Interviewer: The target is NADH dehydrogenase [ubiquinone] 1 alpha subcomplex assembly factor 3 from Roseobacteraceae, and the binder is a nanobody, numbered sequentially along its chain.

Target: MAREGQTMIGQGMQLNEVTFSEARPVDGYGPGFFRVGGVLHNGALLVTATRLSSWGGYEDSASLIALVGTVDVVFIGTGSEIAHIPTALRQKLEEAGLGVEVMNSPAACRTYNVLLSEGRRIALAVLPV

Starting design: QVQLVESGGGLVQPGGSLRLSCAASGFRVKNYSMGWFRQDPGKEREFVAALNALLRTTAYADSVKGRFTISRDNAKNTLYLQMNNPKPEDTAVYYCARFESPFVPPKPENVAYWGQGTQVTVSS

Computed backbone of the complex, before any changes:
């Protein structure tokens, strides 16, 4: 079962993070949103077998780098159509030891679900359609 | 920067063995689809073997099945091709390759990065 978690930083900032006791697939999406484990989430997401949080997009390399040691490959979903990601982002992630696979967001979600079901150590970082 | 450096090529007698190495830098081999191709002078590069780390599969050209084995050492960040029972027709320059994606066929047009190649010569 997923649990919603919060991290408080000195000024009352909060990160909207959900933890899972069991992995949850991306089971739907549409303009501006994704459904994960039956729950709707707006905006870009970062999803793993154990956690879901907002993702800051291509400038948010820090949340992806934090996954080193936890996941092997990050699937980056570029929105409704495949797009180039910044070269510096790809290089930073690869040099940190993460595999990086880039595809449109629908394909990224489907690929993530298949590999998640096989117990693979992967993350999904997706922009909405 | 992604780099692939092959080594271990040379002269080998038919029926012997040779192991090619491909040292990778700039990424981890454990996370990517990689393979070996070979090329005779004046011909196109031909597929030899591939290892898809994400999908956990291997593939071989029919001409080398049962004789060549692709493998990797994640600690050394190195891909290998073990060439057993080589034949004169295996004489070629062998290239290490990283594919664009784990979801593309193992063809030269789908390679993102090539090594410089290492010559293997099987005496006739």
């Amino acid at each position: 079962m997923a649990r919603e978690g919060q991290t408080m930083i000195g000024q009352g900032m909060q990160l909207n993070e959900v933890t899972f006791s069991e992995a949850r697939p991306v089971d739907g999406y549409g303009p501006g949103f994704f459904r994960v484990g039956g729950v709707l989430h707006n905006g870009a997401l970062l999803v793993t077998a154990t956690r879901l949080s907002s993702w800051g997009g291509y400038e948010d390399s820090a949340s992806l780098i934090a996954l080193v040691g936890t996941v092997d490959v990050v699937f980056i979903g570029t929105g409704s159509e495949i797009a180039h990601i910044p070269t510096a982002l790809r290089q930073k992630l690869e040099e940190a030891g993460l595999g990086v696979e880039v595809m449109n967001s629908p394909a990224a979600c489907r690929t993530y679900n298949v590999l998640l079901s096989e117990g693979r150590r992967i993350a999904l970082a997706v922009l909405p359609v | 920067q992604v780099q692939l450096v092959e080594s271990g090529g040379g002269l080998v007698q038919p029926g012997g063995s040779l192991r090619l190495s491909c040292a990778a830098s700039g990424f981890r081999v454990k996370n990517y689809s990689m393979g070996w191709f070979r090329q005779d002078p004046g011909k196109e590069r031909e597929f030899v073997a591939a290892l898809n780390a994400l999908l956990r599969t291997t593939a071989y050209a029919d001409s080398v099945k049962g004789r060549f084995t692709i493998s990797r050492d994640n600690a050394k960040n190195t891909l290998y091709l073990q060439m057993n029972n080589p034949k004169p027709e295996d004489t070629a320059v062998y290239y290490c390759a990283r594919f664009e994606s784990p979801f593309v066929p193992p063809k030269p047009e789908n390679v993102a990065y090539w090594g410089q190649g290492t010559q293997v010569t099987v005496s006739s």

How does the design sit?

Designer: All structures and binding effects here are computed from modelled interfaces, not measured. The nanobody's CDR1 lies against target Asp72, Val73, Glu94 and the stretch from Gly97 to Val100. CDR2 meets target Arg120 and hydrophobic residues nearby. CDR3 pairs with target Glu94 and reaches across Glu101 to Phe75, Met103 and Thr111.

Interviewer: Binder Arg56 lies against the like-charged target Arg120, and binder Pro102 against target Glu101. In your opinion, does glycine in place of Arg56, with leucine in place of Pro102, push predicted affinity up or down?

Designer: Up, and this variant becomes the reference. Gly56 makes no steady contact, while Leu102 adds contact with target Val73 and a backbone hydrogen bond to Glu101. Binder Ser101 and Phe103 now engage that glutamate too. Relieving repulsion could help, as could supplying the backbone NH that proline lacks, but the substitutions come together, so neither gets sole credit.

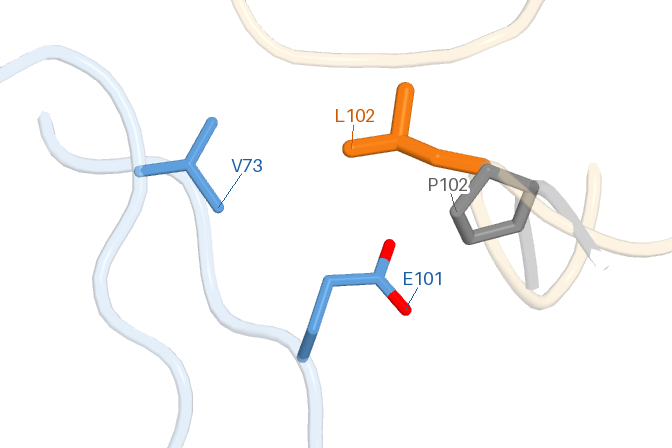
Leucine in place of Pro102, with the old side chain gray, the new one orange, and target Val73 and Glu101 blue. Throughout, dashed lines are the polar contacts of just the one model drawn; the description keeps to bonds found in a majority of the models.

Interviewer: Arg28 in CDR1 rests against target Gly97. Before I order proline in its place, is that expected to hurt binding?

Designer: Yes, badly. The model no longer settles on a reliable pose. Proline restricts the backbone and may distort CDR1, though without a pose that remains a guess.

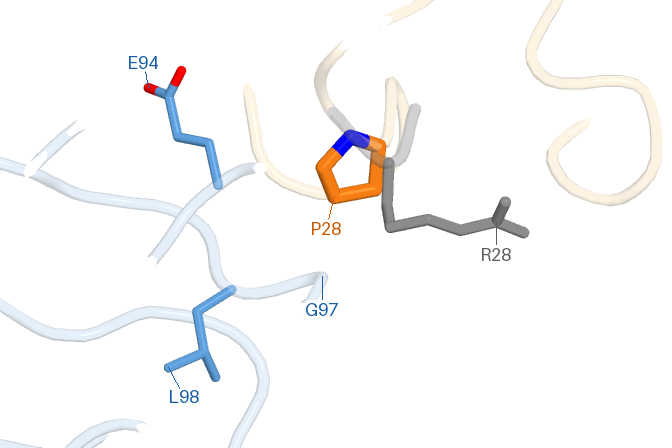
Proline in place of Arg28, near target Glu94, Gly97 and Leu98.

Interviewer: Binder Ser33 has no lasting contact with the target. Does leucine in its place raise, lower or preserve predicted binding?

Designer: It raises it, and this is the new reference. Leu33 doesn't engage the target either, but binder Asn31 and Leu54 gain contact with target Val73. The benefit seems indirect, perhaps from firmer support for the loops.

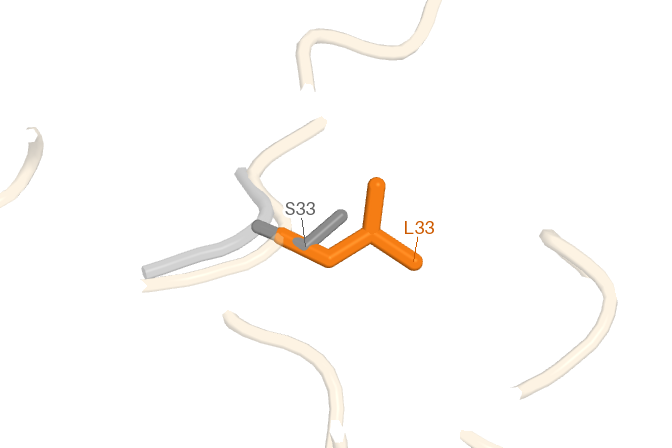
Leucine in place of Ser33, with no target residue close enough to be drawn.

Interviewer: Binder Leu55 makes a backbone hydrogen bond to target Arg120. Binder Arg98 forms a salt bridge with target Glu94, though close to the positive Arg90. With aspartate in place of Leu55 and histidine in place of Arg98, would the modelled variant bind less well than the reference?

Designer: Yes, far less well. Asp55 only grazes Arg120, His98 loses the salt bridge, and binder Leu54 and Leu102 slip off target Val73. Histidine is shorter and mostly uncharged, so it probably can't stand in for arginine, but either substitution could be responsible.

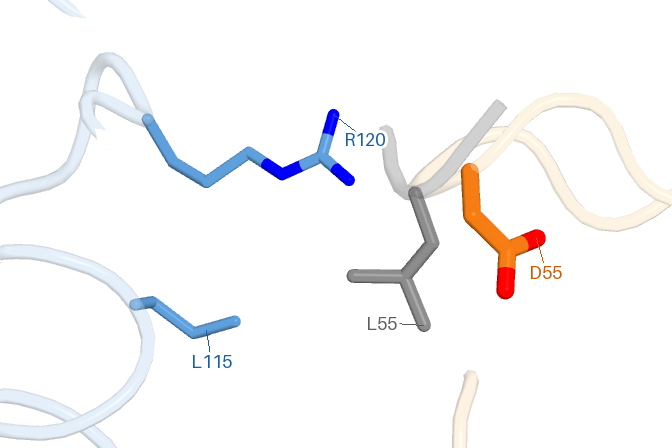
Aspartate in place of Leu55, near target Leu115 and Arg120.

Interviewer: At the same positions, which hold target Arg120 and Glu94, does glutamine in place of Leu55 with threonine in place of Arg98 move computed affinity up or down?

Designer: Sharply down. Gln55 keeps the backbone bond, touches target Leu115 and hydrogen bonds to Glu118. Thr98, however, has no steady partner, and binder Tyr32 stops resting against Glu94. I suspect the losses around Glu94 outweigh the additions.

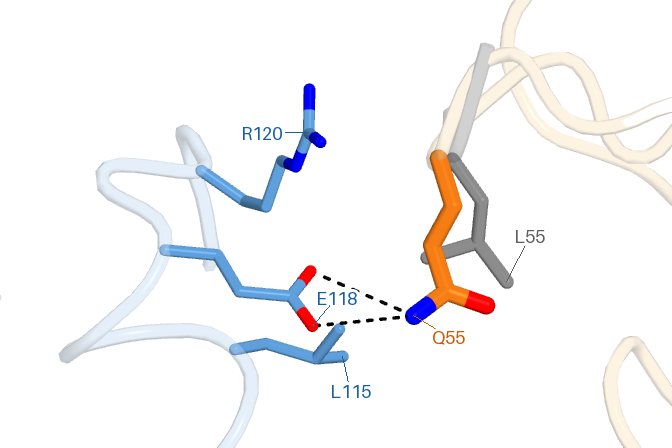
Glutamine in place of Leu55, near target Leu115, Glu118 and Arg120.

Interviewer: Suppose I order just asparagine in place of Arg98, the partner of target Glu94. Does predicted binding suffer?

Designer: Yes, severely. Short, neutral Asn98 doesn't engage the target, and no other contact changes. So losing this arginine is enough for a large drop, and its pairing with Glu94 apparently outweighs any repulsion from target Arg90.

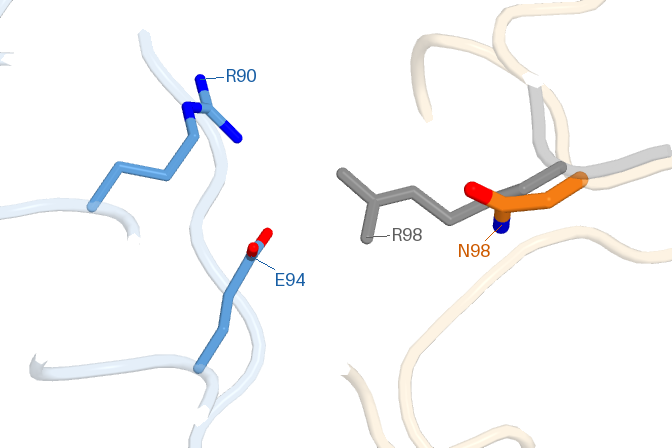
Asparagine in place of Arg98, near target Arg90 and Glu94.

Interviewer: Binder Tyr32 lies against target Glu94 and Gly99, and hydrogen bonds to Glu94 and the Val100 backbone. Does leucine in place of Tyr32, with lysine in place of the salt-bridging Arg98, raise, lower or preserve modelled binding?

Designer: It lowers it greatly. Lys98 keeps the salt bridge, but Leu32 merely brushes Gly99. Binder Asn31 loses Gly99 too, while binder Phe27 settles against Glu94. Leucine has no side-chain group for tyrosine's hydrogen bonding, a likely cost, although lysine may share the blame.

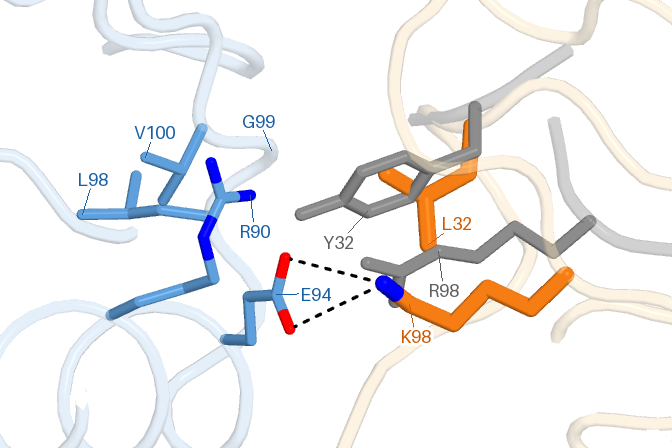
Leucine in place of Tyr32 and lysine in place of Arg98, near target Arg90, Glu94, Gly99 and Val100.

Interviewer: Binder Leu54 now touches target Val73 and Ile122, with a backbone hydrogen bond to Arg120. Would a variant with tyrosine there be predicted to bind less well than the reference?

Designer: No, about as well, so the reference stands. Tyr54 keeps the backbone bond and lies against Asp72, Val73 and Arg120. It gives up Ile122, and binder Leu102 loses Val73, so gains and losses may cancel.

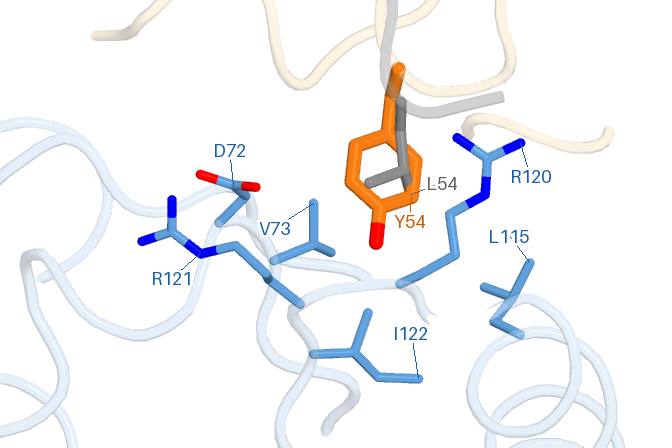
Tyrosine in place of Leu54, near target Asp72, Val73, Arg120 and Ile122.

Interviewer: Binder Ser101 hydrogen bonds to target Glu101. Which way do you expect tyrosine in place of that serine to push affinity?

Designer: Down, a long way. Tyr101 leans on the glutamate without making the hydrogen bond, and binder Phe103 loses touch with it. The site seems to need a small donor near the backbone, and tyrosine holds its hydroxyl much farther out.

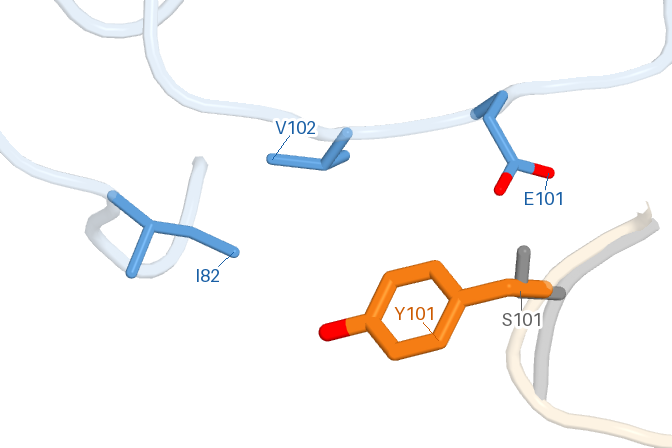
Tyrosine in place of Ser101, near target Ile82, Glu101 and Val102.

Interviewer: Binder Ser101 and Leu102 both hydrogen bond to target Glu101, and the leucine also touches Val73. Before I order aspartate in place of Ser101 with isoleucine in place of Leu102, does the model say binding suffers?

Designer: Yes, heavily, and it finds no dependable pose. Aspartate would put negative charge beside the glutamate, and isoleucine's branching near the backbone might strain the loop. Both explanations are tentative, and I can't separate them.

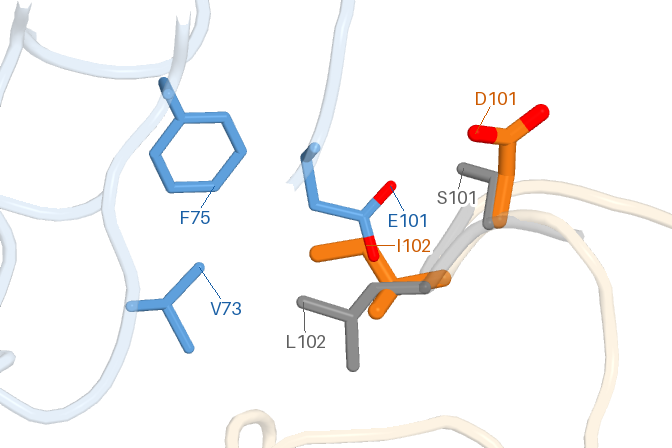
Aspartate in place of Ser101 and isoleucine in place of Leu102, near target Val73, Phe75 and Glu101.

Interviewer: Binder Asn31 hydrogen bonds to the backbone of target Asp72 and Gly97, and nestles against Asp72, Val73 and Gly99. Indicate whether aspartate in its place raises, lowers or preserves predicted binding.

Designer: It lowers it steeply. Asp31 bonds to the Gly99 backbone instead and sits close to the like-charged Asp72. Binder Arg28 picks up a salt bridge with Asp72 and a bond to the Gly97 backbone, but that doesn't compensate. The shape hardly changes, so the likely trouble is trading a hydrogen bond donor for a repelling charge.

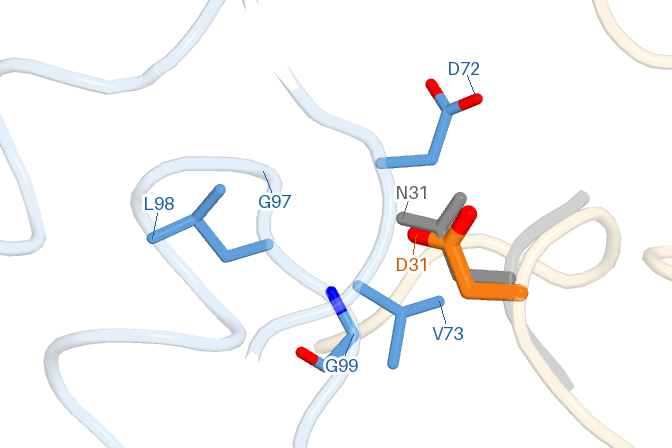
Aspartate in place of Asn31, near target Asp72, Val73, Gly97 and Gly99.

Interviewer: Binder Phe27 only skims target Glu94, the partner of Arg98. With alanine in place of Phe27 and lysine in place of Arg98, would computed binding be weaker than the reference's?

Designer: Yes, much weaker. Ala27 is out of contact, and Lys98 now hardly reaches Glu94. Since lysine makes the salt bridge in the Leu32 variant, removing the ring may unsettle its surroundings.

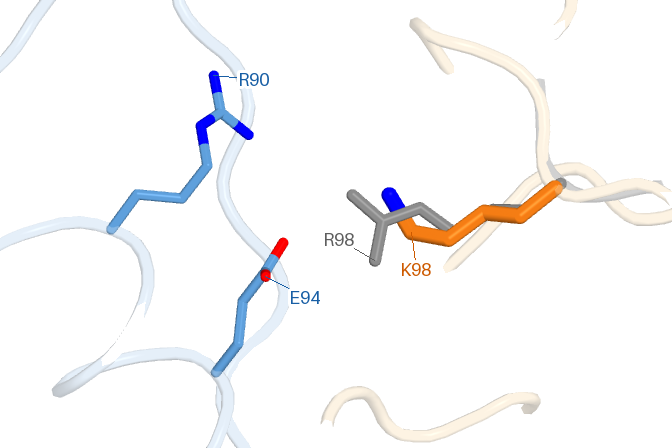
Lysine in place of Arg98, near target Arg90 and Glu94.

Interviewer: Then what is your view of leucine alone in place of Phe27, with its faint touch on target Glu94? Does predicted affinity go up or down?

Designer: Far down. Leu27 brushes Glu94 just as lightly and nothing else shifts, so the contacts don't explain it. The ring may brace CDR1 from within, which would fit the alanine variant too.

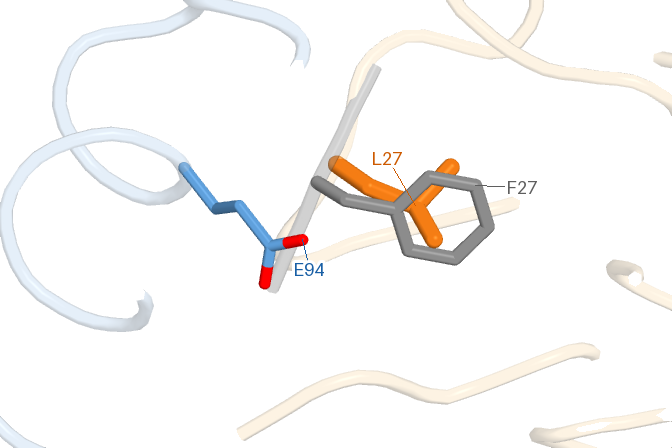
Leucine in place of Phe27, near target Glu94.

Interviewer: Before lysine in place of Arg98 goes on the order sheet by itself, is that change to target Glu94's partner expected to hurt?

Designer: Yes, though less drastically than asparagine. Lys98 keeps the salt bridge and is no longer close to target Arg90, yet still falls short. Charge seems to be only part of the requirement, and arginine's longer reach and broad guanidinium group may hold Glu94 better. The larger drops in the lysine double variants suggest that losing Tyr32 or Phe27 adds its own cost.

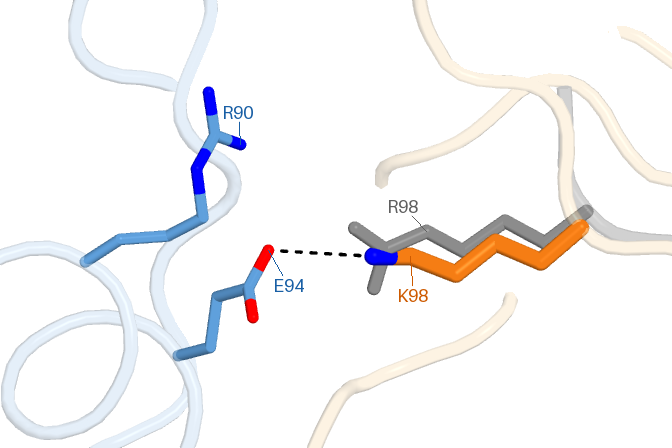
Lysine alone in place of Arg98, near target Arg90 and Glu94.

Interviewer: Back to binder Leu54, against target Val73 and Ile122 and backbone-bonded to Arg120. Does phenylalanine in its place raise, lower or preserve modelled binding?

Designer: It raises it, and this becomes the reference. Phe54 keeps all those contacts and adds close contact with Asp72 and Arg120. Tyrosine gains the same but loses Ile122, so a ring without the hydroxyl appears to fit this partly hydrophobic patch better.

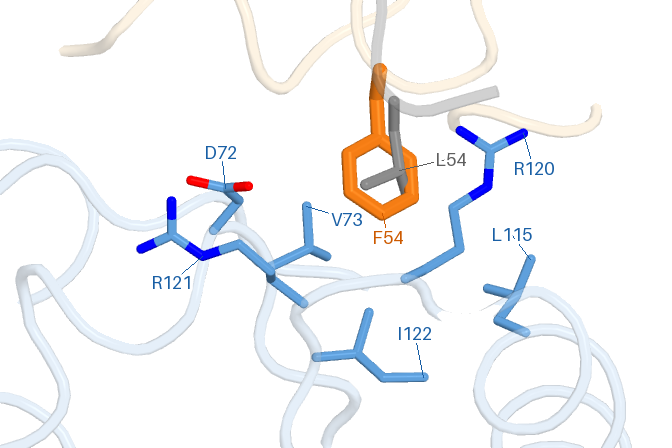
Phenylalanine in place of Leu54, near target Asp72, Val73, Arg120 and Ile122.

Interviewer: Take leucine in place of that Phe54, plus histidine in place of Leu102, which touches target Val73 and Glu101. Would this variant be predicted to bind less well than the reference?

Designer: Yes, less well. Leu54 meets target Val73, Phe75 and Leu115 but loses Asp72 and Ile122, and binder Asn31 loses Val73. His102 keeps leucine's contacts and adds a hydrogen bond to Glu101. Undoing the phenylalanine could explain the drop, so histidine's own effect is unclear.

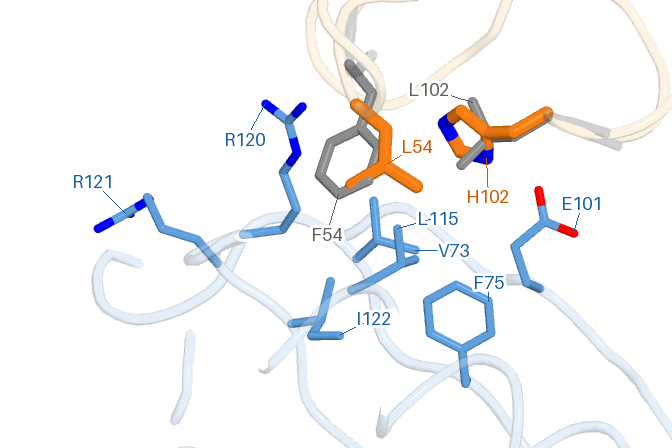
Leucine in place of Phe54 and histidine in place of Leu102, near target Val73, Phe75, Glu101 and Leu115.

Interviewer: Binder Leu55 holds target Arg120 through a backbone hydrogen bond. Do you expect phenylalanine in its place to send affinity up or down?

Designer: Neither, it seems, so Leu55 stays. The ring lies against target Leu115 and Arg120, but the backbone bond goes and binder Leu102 loses Val73. It looks like an even exchange.

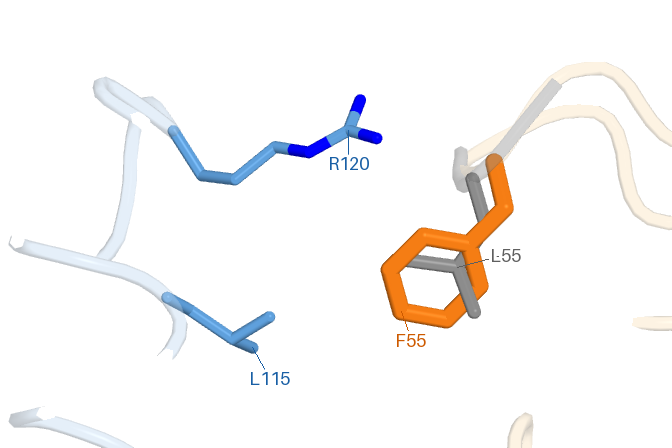
Phenylalanine in place of Leu55, near target Leu115 and Arg120.

Interviewer: Binder Arg98 still pairs with target Glu94, and Leu102 touches Val73 and Glu101. If I order glutamine in place of Arg98 with histidine in place of Leu102, does predicted binding suffer?

Designer: Yes, greatly. His102 again adds its hydrogen bond to Glu101, and binder Phe54 gains target Leu115, but Gln98 has no lasting contact. The missing salt bridge is the likelier cause, given the result with asparagine.

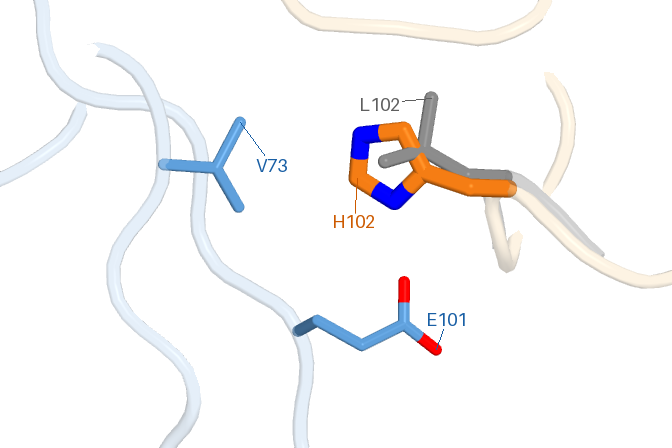
Histidine in place of Leu102, near target Val73 and Glu101.

Interviewer: Which design comes out best overall?

Designer: The one carrying Leu33, Phe54, Gly56 and Leu102. It is predicted to bind far better than the starting design, with a confidently modelled interface.

Final design: QVQLVESGGGLVQPGGSLRLSCAASGFRVKNYLMGWFRQDPGKEREFVAALNAFLGTTAYADSVKGRFTISRDNAKNTLYLQMNNPKPEDTAVYYCARFESLFVPPKPENVAYWGQGTQVTVSS

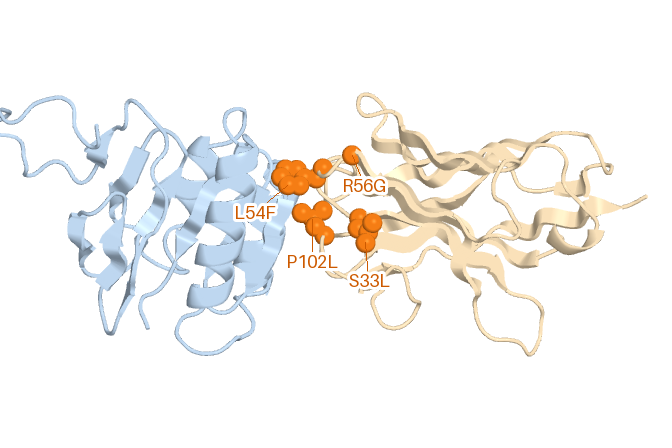
The final complex, with the target pale blue, the binder pale orange, and side chains that differ from the start as orange spheres.

Interviewer: So what does this target want from a binder?

Designer: The predictions favor arginine at binder position 98 and tyrosine at 32, both holding target Glu94. They favor neutral hydrogen bond donors near the target's acidic residues: Asn31 at Asp72, and the small Ser101 at Glu101. Hydrophobic side chains cover the rest, with Phe54 against target Val73 and Ile122 and Leu102 against Val73. Binder Phe103, on target Phe75 and Met103, and Lys30, paired with Asp72, also belong to the interface but are never varied.

Leu102 and Gly56 are favored as a pair, and position 55 accepts leucine or phenylalanine. Phe27 and Leu33 matter despite little or no target contact, probably by supporting the loops. The predictions argue against replacing Arg98, shrinking Phe27, or putting proline at 28, aspartate at 31 or a bulky ring at 101. New contacts elsewhere don't make up for losing the hold on target Glu94.